# Editing an antibody Fv against a Pseudomonadota toxin

The target is a toxin from Pseudomonadota, or possibly one domain of it. The site consists mainly of strands and their neighbouring loops, with a little helix.

Target sequence: MYYNQTDVVYEYSKEKSLLLKEGRGISFEEVVVAIENAGLLDIVLHPNTVKYAHQKMYVVEINNYAYLVPFVEKQNGVFLKTIFPCRKTTKKYLNSGMKVGIHEKK

Starting Fv: VH: QITLKESGPTLVKPTQTLTLTCTFSGFSLSTPGVDVSWIRQPPGKALEWLALILGNNVKPNNPSLKSRLTVTKDTSKNQVVLTMTNMDPVDTATYYCARALDSFYFDYWGQGTLVTVSS VL: DIQMTQSPSSLSTSVGDRVTITCRASQGISIYLAWYQQKPGKAPKLLIYEASKLQSGVASRFSGSGSGTDFTFTISSLQPEDVATYFCQQYSTLRFTFGQGTKLEIK

The predicted pose of the binder on its target:
Amino acid sequence: MYYNQTDVVYEYSKEKSLLLKEGRGISFEEVVVAIENAGLLDIVLHPNTVKYAHQKMYVVEINNYAYLVPFVEKQNGVFLKTIFPCRKTTKKYLNSGMKVGIHEKK
Amino acid sequence: QITLKESGPTLVKPTQTLTLTCTFSGFSLSTPGVDVSWIRQPPGKALEWLALILGNNVKPNNPSLKSRLTVTKDTSKNQVVLTMTNMDPVDTATYYCARALDSFYFDYWGQGTLVTVSS
Amino acid sequence: DIQMTQSPSSLSTSVGDRVTITCRASQGISIYLAWYQQKPGKAPKLLIYEASKLQSGVASRFSGSGSGTDFTFTISSLQPEDVATYFCQQYSTLRFTFGQGTKLEIK
């Protein structure tokens, strides 16, 4: 395995996690499980450089959909800020064609 | 003063495993936002990313090489180690380790070590 | 992955001339572009980051501009010590990629 996730401490607001689950269908707990189970696809910088220059975000696959998870680094881990479902990112990383040429949805 | 230096064999036979060590000083991988990368340059060709180690966790390798690469760190020794299996003449290159701070561009580089893969 | 295309591949010009090198990304990278100088047998040296910001200790004759897909690197007045190969690098993702380089020589 060229990924080592075992020493990473994932911190986040549990209150926000509940709100995200209710409002966006995905919690920080689910994100952490996905990262630890080969769901981490990439790390990217936020394209909005006026407001979020150099903001790192995980690209995380959950249930064949991609989520962007902004984070800040800490000495032994990260603090997860929020979760965005992203159609554009899903197309780029999961669905390009799978979009996939296997299964087309209407 | 921040320094990085690559060490390891300069000649490797096809199918053998290459192990390179990056020894650095003047910074710590325990510092948030500090990362080290392995990058190679075949003679006369563009630089190619191999792996990135984030200071607080281990991160993905180049997917075209992922089955061949292992990268580890030893924070107490200020070292990062690259292991690359099943070497082939096309892997002949100068291998660099380089530091990034809060981003994915590299402000300090080691001098590089040329690794030749030949019978 | 994002392809970086530099132009020209080589350039020969005179001391004191203005040098312009371009770099084009195959998809948008915002301002996440760096420029490096590499002399023969040496490691790359960072000159410019965020497309236009000069790295500490780098001479002011070096500059960069651009955003999105089209970027330009300029040496305002070429000096003898500037003979090198110059590379761009996109870093919008950890799968960063480099241009093929522009070899700069003095006539």

Binder residues carry a VH or VL prefix, and unprefixed residues belong to the toxin. Numbering runs sequentially along each chain and follows no antibody scheme. All structures and binding outcomes here are computed predictions, not measurements.

In the starting model, VL S92 and VL L94 pair backbone to backbone with L45 and I43, while VH F104, VL Y32 and VL Y91 gather around L45. VH P32 rests on E73, K74 and Q75, and VH D35 forms a salt bridge with K56 near E73. Each design is made from, and compared with, the best so far: the incumbent.

## Design 1: VH N61F + VL Y91L

VH N61F + VL Y91L is predicted to be severely damaging. In the incumbent, VH N61 has no stable toxin contact and VL Y91 lies against L45. The variant cannot be placed reliably, so either the lost ring or the added one could be responsible.

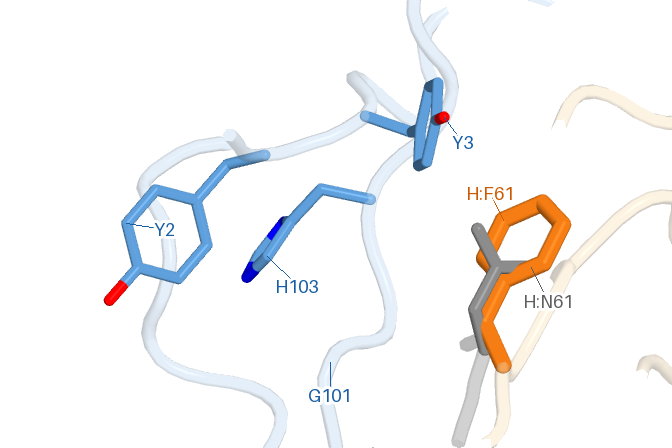
VH N61F near toxin Y2 and Y3, with the old side chain gray, the new one orange and toxin residues blue, as in all close-ups. In every panel, a dashed line is a polar contact in that particular model; the text follows the consensus of the predictions, so the two can differ.

## Design 2: VH N61F + VH F104Y

VH N61F + VH F104Y is predicted to destabilize the complex greatly. VH F104 sits against I43, L45 and K56, where a hydroxyl may be costly to bury. However, no dependable pose emerges, and VH N61F, shared with design 1, could explain both losses.

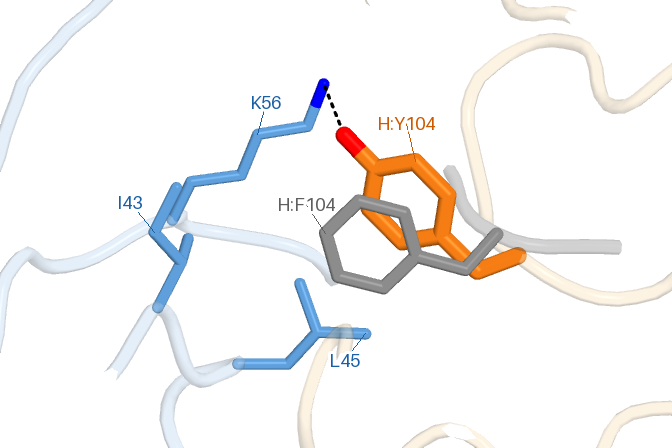
VH F104Y beside toxin I43, L45 and K56.

## Design 3: VH G33D + VH N56D

VH G33D + VH N56D is predicted to impair binding sharply. VH G33 grazes E73, and VH N56 hydrogen-bonds to the G77 backbone. The new contacts are uncertain, but more negative charge near E73 is a plausible liability.

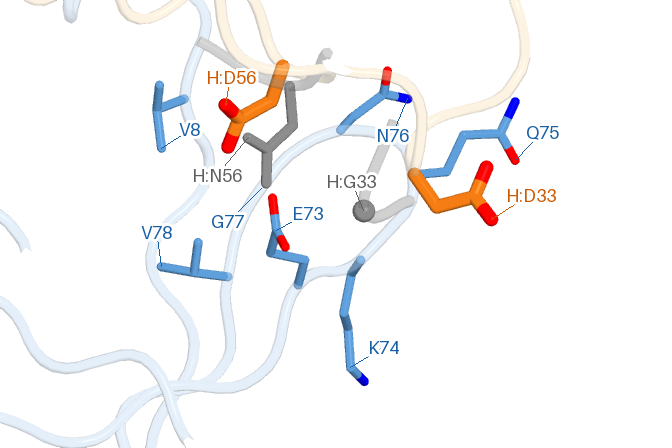
VH G33D + VH N56D overlaid on the incumbent's pose, near toxin E73, Q75 and G77.

## Design 4: VH L54M + VH P60L + VL Y32H

VH L54M + VH P60L + VL Y32H is predicted to improve binding, and all three edits carry forward. VH M54 reaches E73, whereas leucine only brushes I43, and VH L60 meets D42, whereas proline has no lasting contact. VL H32 keeps L45 but gives up tyrosine's contacts with H46, T49 and H54.

Elsewhere, VH V58 gains V8, VL T93 gains V44, and VH P32 loses its packing. The new contacts apparently outweigh the lost ones, though this design cannot apportion the credit.

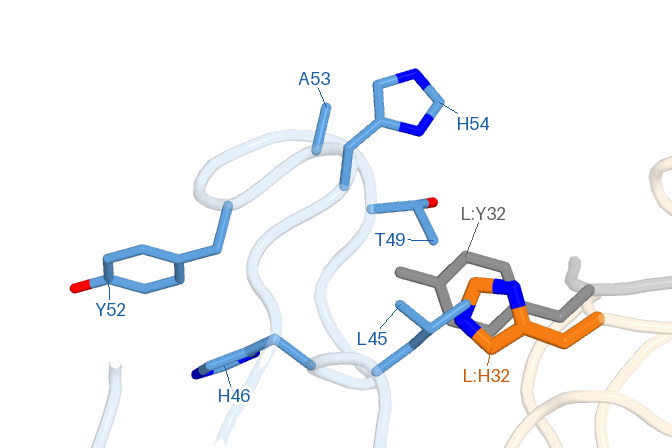
VL Y32H with toxin L45, H46, T49 and H54.

## Design 5: VH M54W + VL L94R

VH M54W + VL L94R is predicted to be damaging. The tryptophan spreads beyond E73 to I43, K56 and F71, while the arginine preserves leucine's backbone bonds and I43 packing. These contacts do not explain the loss; crowding or a poorly accommodated charge might.

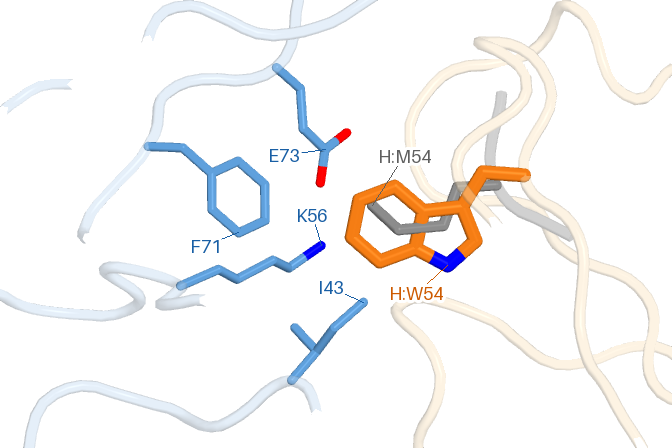
VH M54W among toxin I43, K56, F71 and E73.

## Design 6: VH D35H

VH D35H is predicted to stabilize the complex greatly, and this design becomes the incumbent. The aspartate sits close to the like-charged E73, whereas histidine hydrogen-bonds to it. Turning repulsion into attraction is the likely reason for the gain. The surrounding CDR-H1 loop also engages: VH P32 regains E73 and K74, and the VH S30 backbone bonds to Q75.

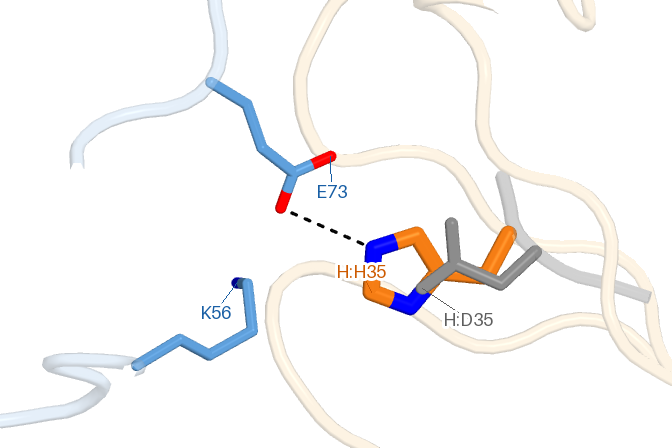
VH D35H beside toxin K56 and E73.

## Design 7: VH S103Y

VH S103Y is predicted to impair binding. Serine only skims L45 and K56, while tyrosine lies against L45 and H54 and bonds to the H54 backbone. Meanwhile, VH H35 switches its hydrogen bond from E73 to K56, and packing against M1 disappears. The local gain may cost more valuable contacts elsewhere.

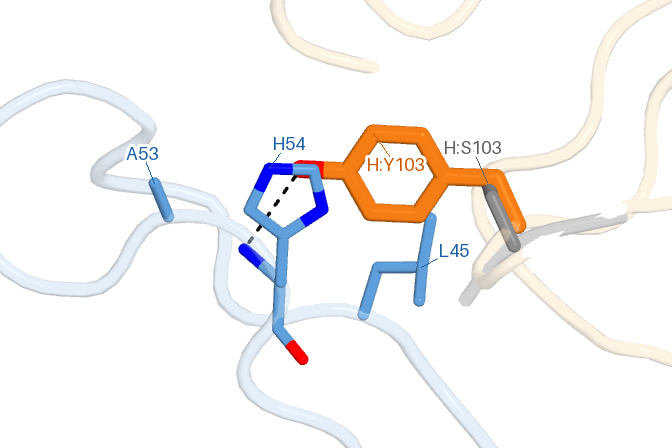
VH S103Y with toxin L45, A53 and H54.

## Design 8: VH P32S + VH L60P + VL H32Y

VH P32S + VH L60P + VL H32Y, which includes two reversions, is predicted to destabilize the complex. VL Y32 recovers packing against H46 and T49. VH S32 trades proline's packing against E73 and K74 for a bond to the E73 backbone, and VH P60 loses the I43 contact that leucine now makes. The lost VH packing is a reasonable suspect, but the edits are not separated.

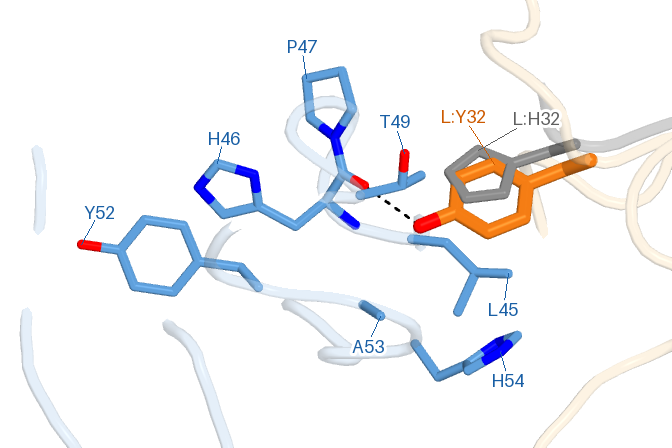
VL H32Y near toxin L45, H46, P47 and T49.

## Design 9: VL E50R + VL L94D

A large loss of binding is predicted for VL E50R + VL L94D. VL E50 has only a glancing contact with H54, but VL L94 rests against M1 and I43. A carboxylate would probably suit that greasy spot poorly, especially beside D42, though there is no reliable pose to confirm it.

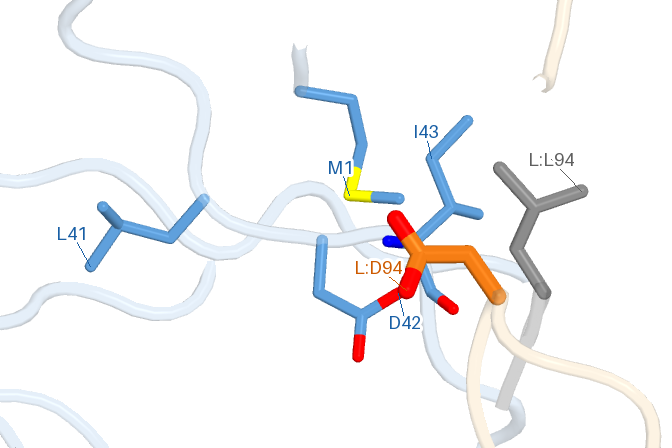
VL L94D superimposed on the incumbent's pose, with toxin M1, D42 and I43.

## Design 10: VH S30G + VH N57S

VH S30G + VH N57S is predicted to be tolerated, with binding essentially unchanged, so the incumbent stays. The VH S30 backbone bond to Q75 fades to a light touch, and the faint contacts of VH N57 with D7 and V8 vanish. Both positions seem peripheral in this design.

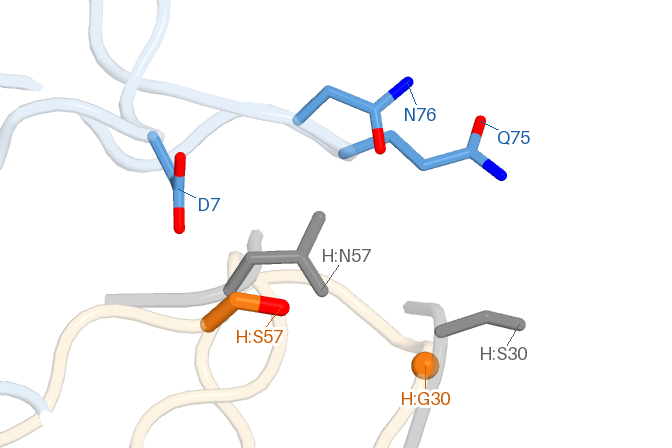
VH S30G + VH N57S near toxin D7, Q75 and N76.

## Design 11: VH M54Y + VL Y91W + VL L94H

VH M54Y + VL Y91W + VL L94H is predicted to be highly damaging. In the incumbent, VH M54 lightly touches I43 and E73, VL Y91 meets L45, and VL L94 meets M1 and I43. Bulkier residues might crowd this strand, but the variant's placement is too uncertain to tell.

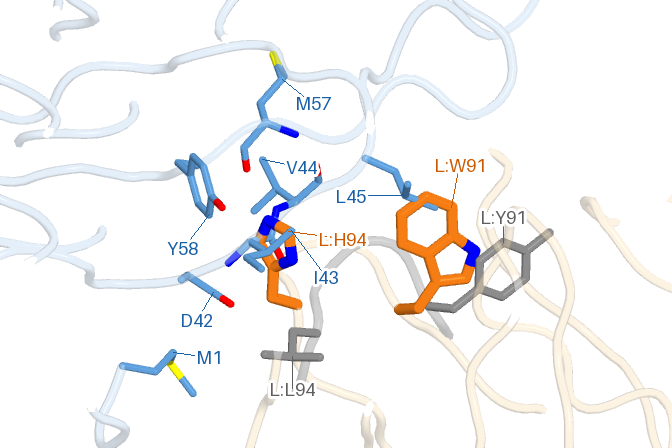
VL Y91W + VL L94H laid over the incumbent's pose, with toxin M1, I43, V44 and L45.

## Design 12: VH M54L

The reversion VH M54L is predicted to impair binding severely. Locally, little changes: methionine brushes I43 and E73, and leucine only I43. However, VH P32 comes off E73 and K74, and VH S30 loses its bond to Q75. This single edit shows that methionine matters to the prediction, perhaps because its flexible, unbranched chain lets CDR-H1 settle against the toxin.

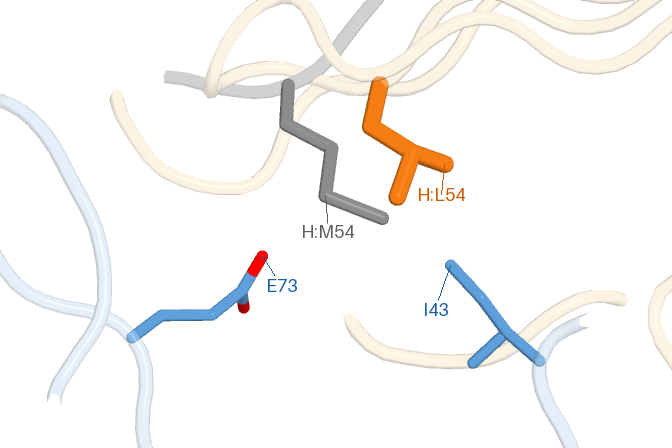
VH M54L with toxin I43 and E73.

## Design 13: VL S30I

VL S30I is predicted to destabilize the complex. Both residues lean on P47, but only serine has a hydroxyl to bond with its backbone. The bond that VL H32 now makes to the H46 backbone also goes, suggesting that this loop needs polar partners more than extra hydrophobic surface.

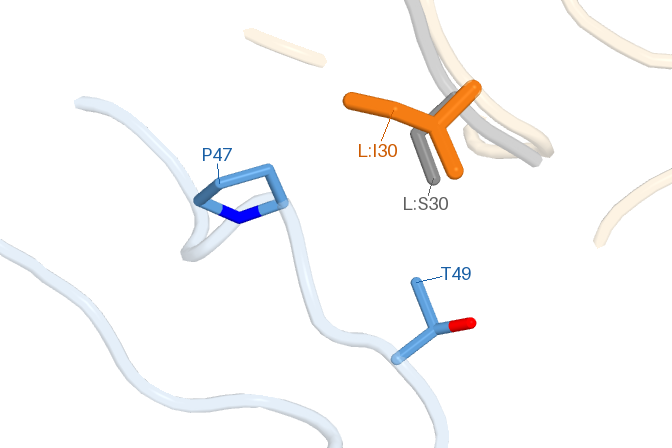
VL S30I beside toxin P47 and T49.

## Design 14: VH G33I + VH G55R

VH G33I + VH G55R is predicted to be very damaging. Arginine packs against Q75, which glycine hardly reaches, but the VH G33 backbone bond to E73 is lost, along with the VH S30 and VH P32 contacts. As in design 12, CDR-H1 loosens, here possibly because it has no room for the added side chains.

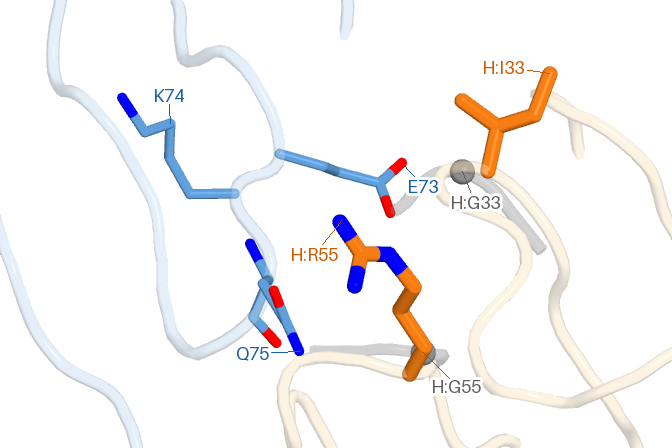
VH G33I + VH G55R with toxin E73, K74 and Q75.

## Design 15: VH N56Y

VH N56Y is predicted to be roughly neutral and is not kept. Tyrosine gives up asparagine's hydrogen bond to the G77 backbone but lies across both N76 and G77. Elsewhere, VH D102 gains a salt bridge with K56, VH F104 swaps I43 for L45, and VH S30 loses its Q75 bond. The gains and losses appear to cancel.

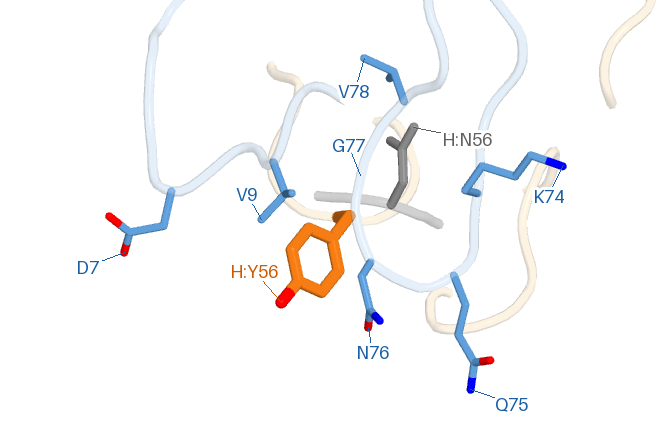
VH N56Y near toxin Q75, N76 and G77.

## Design 16: VH M54F + VH N56K

Strong destabilization is predicted for VH M54F + VH N56K. The edits replace the methionine near I43 and E73 and the asparagine bonded to G77, and no trustworthy pose results. Since every replacement of VH M54 accompanies a loss, phenylalanine is a likely contributor, though lysine may also hurt.

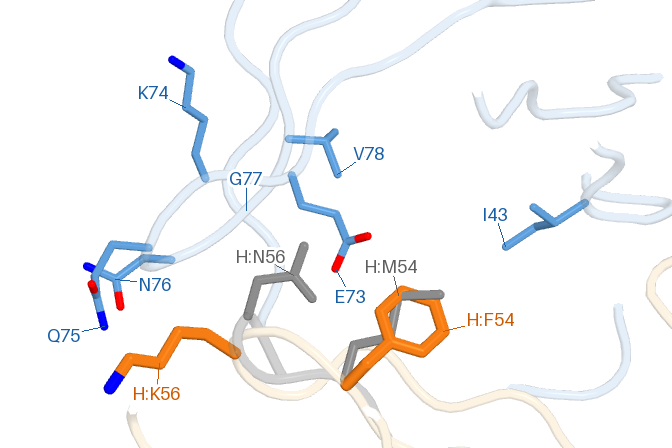
VH M54F + VH N56K overlaid on the incumbent's pose, with toxin I43, E73, N76 and G77.

## Design 17: VL S30R + VL Y91D

VL S30R + VL Y91D is predicted to impair binding greatly. It removes the hydroxyl bonded to the P47 backbone and swaps the ring against L45 for a charge. Either could be costly, and the new contacts cannot be modelled with confidence.

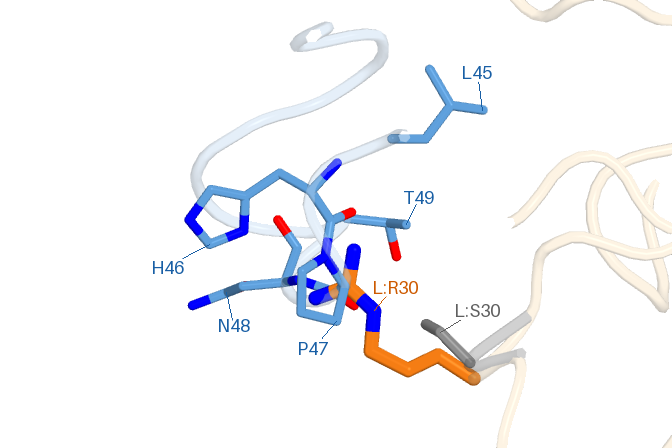
VL S30R superimposed on the incumbent's pose, near toxin H46, P47 and T49.

## Design 18: VH P32V + VH V58I

VH P32V + VH V58I is predicted to be advantageous, and both edits are kept. VH V32 holds on to E73 and exchanges K74 for Q75. Where VH V58 packs against V8 alone, isoleucine lightly touches toxin Y3, V8, I43, Y58, F71 and V78, perhaps fitting this hydrophobic patch better. VH N57 also gains a bond to the D7 backbone, while VH G33 loses its bond to E73. Neither edit can be credited alone.

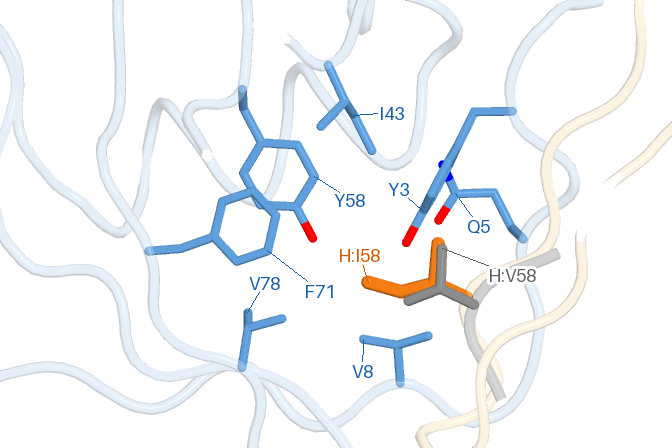
VH V58I among toxin Y3, V8, I43, Y58, F71 and V78.

## The final design and what the toxin wants

Design 18 is the best overall and is predicted to bind far better than the start. It carries VH P32V + VH D35H + VH L54M + VH V58I + VH P60L + VL Y32H.

Final Fv: VH: QITLKESGPTLVKPTQTLTLTCTFSGFSLSTVGVHVSWIRQPPGKALEWLALIMGNNIKLNNPSLKSRLTVTKDTSKNQVVLTMTNMDPVDTATYYCARALDSFYFDYWGQGTLVTVSS VL: DIQMTQSPSSLSTSVGDRVTITCRASQGISIHLAWYQQKPGKAPKLLIYEASKLQSGVASRFSGSGSGTDFTFTISSLQPEDVATYFCQQYSTLRFTFGQGTKLEIK

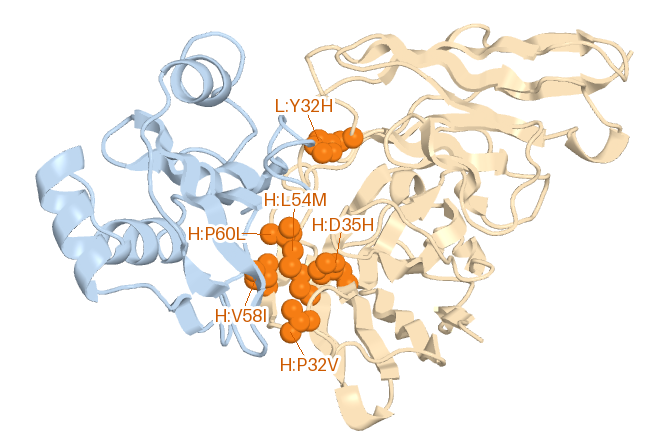
The whole final complex, with the toxin pale blue, the Fv pale orange and side chains that differ from the start as orange spheres.

The predictions favor a binder that pairs with the backbone of the I43 to L45 strand, through VL S92 and VL L94, and covers its hydrophobic side chains. VH L60 and VL L94 supply aliphatic packing against I43, while VH F104, VL H32 and VL Y91 set rings against L45. Polar groups suit the edges: VL S30 and VL H32 bond to the P47 and H46 backbones, and VL R95 forms a salt bridge with D42.

The clearest preferences lie around E73, where single edits support a hydrogen-bonding histidine at VH 35 and a flexible methionine at VH 54. Combined edits suggest a compact nonpolar residue at VH 32, glycine at VH 33 and an aliphatic residue at VH 58. VH 30, VH 56 and VH 57 allow some variation.

The predictions argue against added acids near E73, leucine or aromatics at VH 54, tyrosine at VH 103, and losing the hydroxyl at VL 30. Replacing VL Y91 or VL L94 also looks risky, although neither is changed alone. Above all, they disfavor extra packing that comes at the expense of the hold on E73.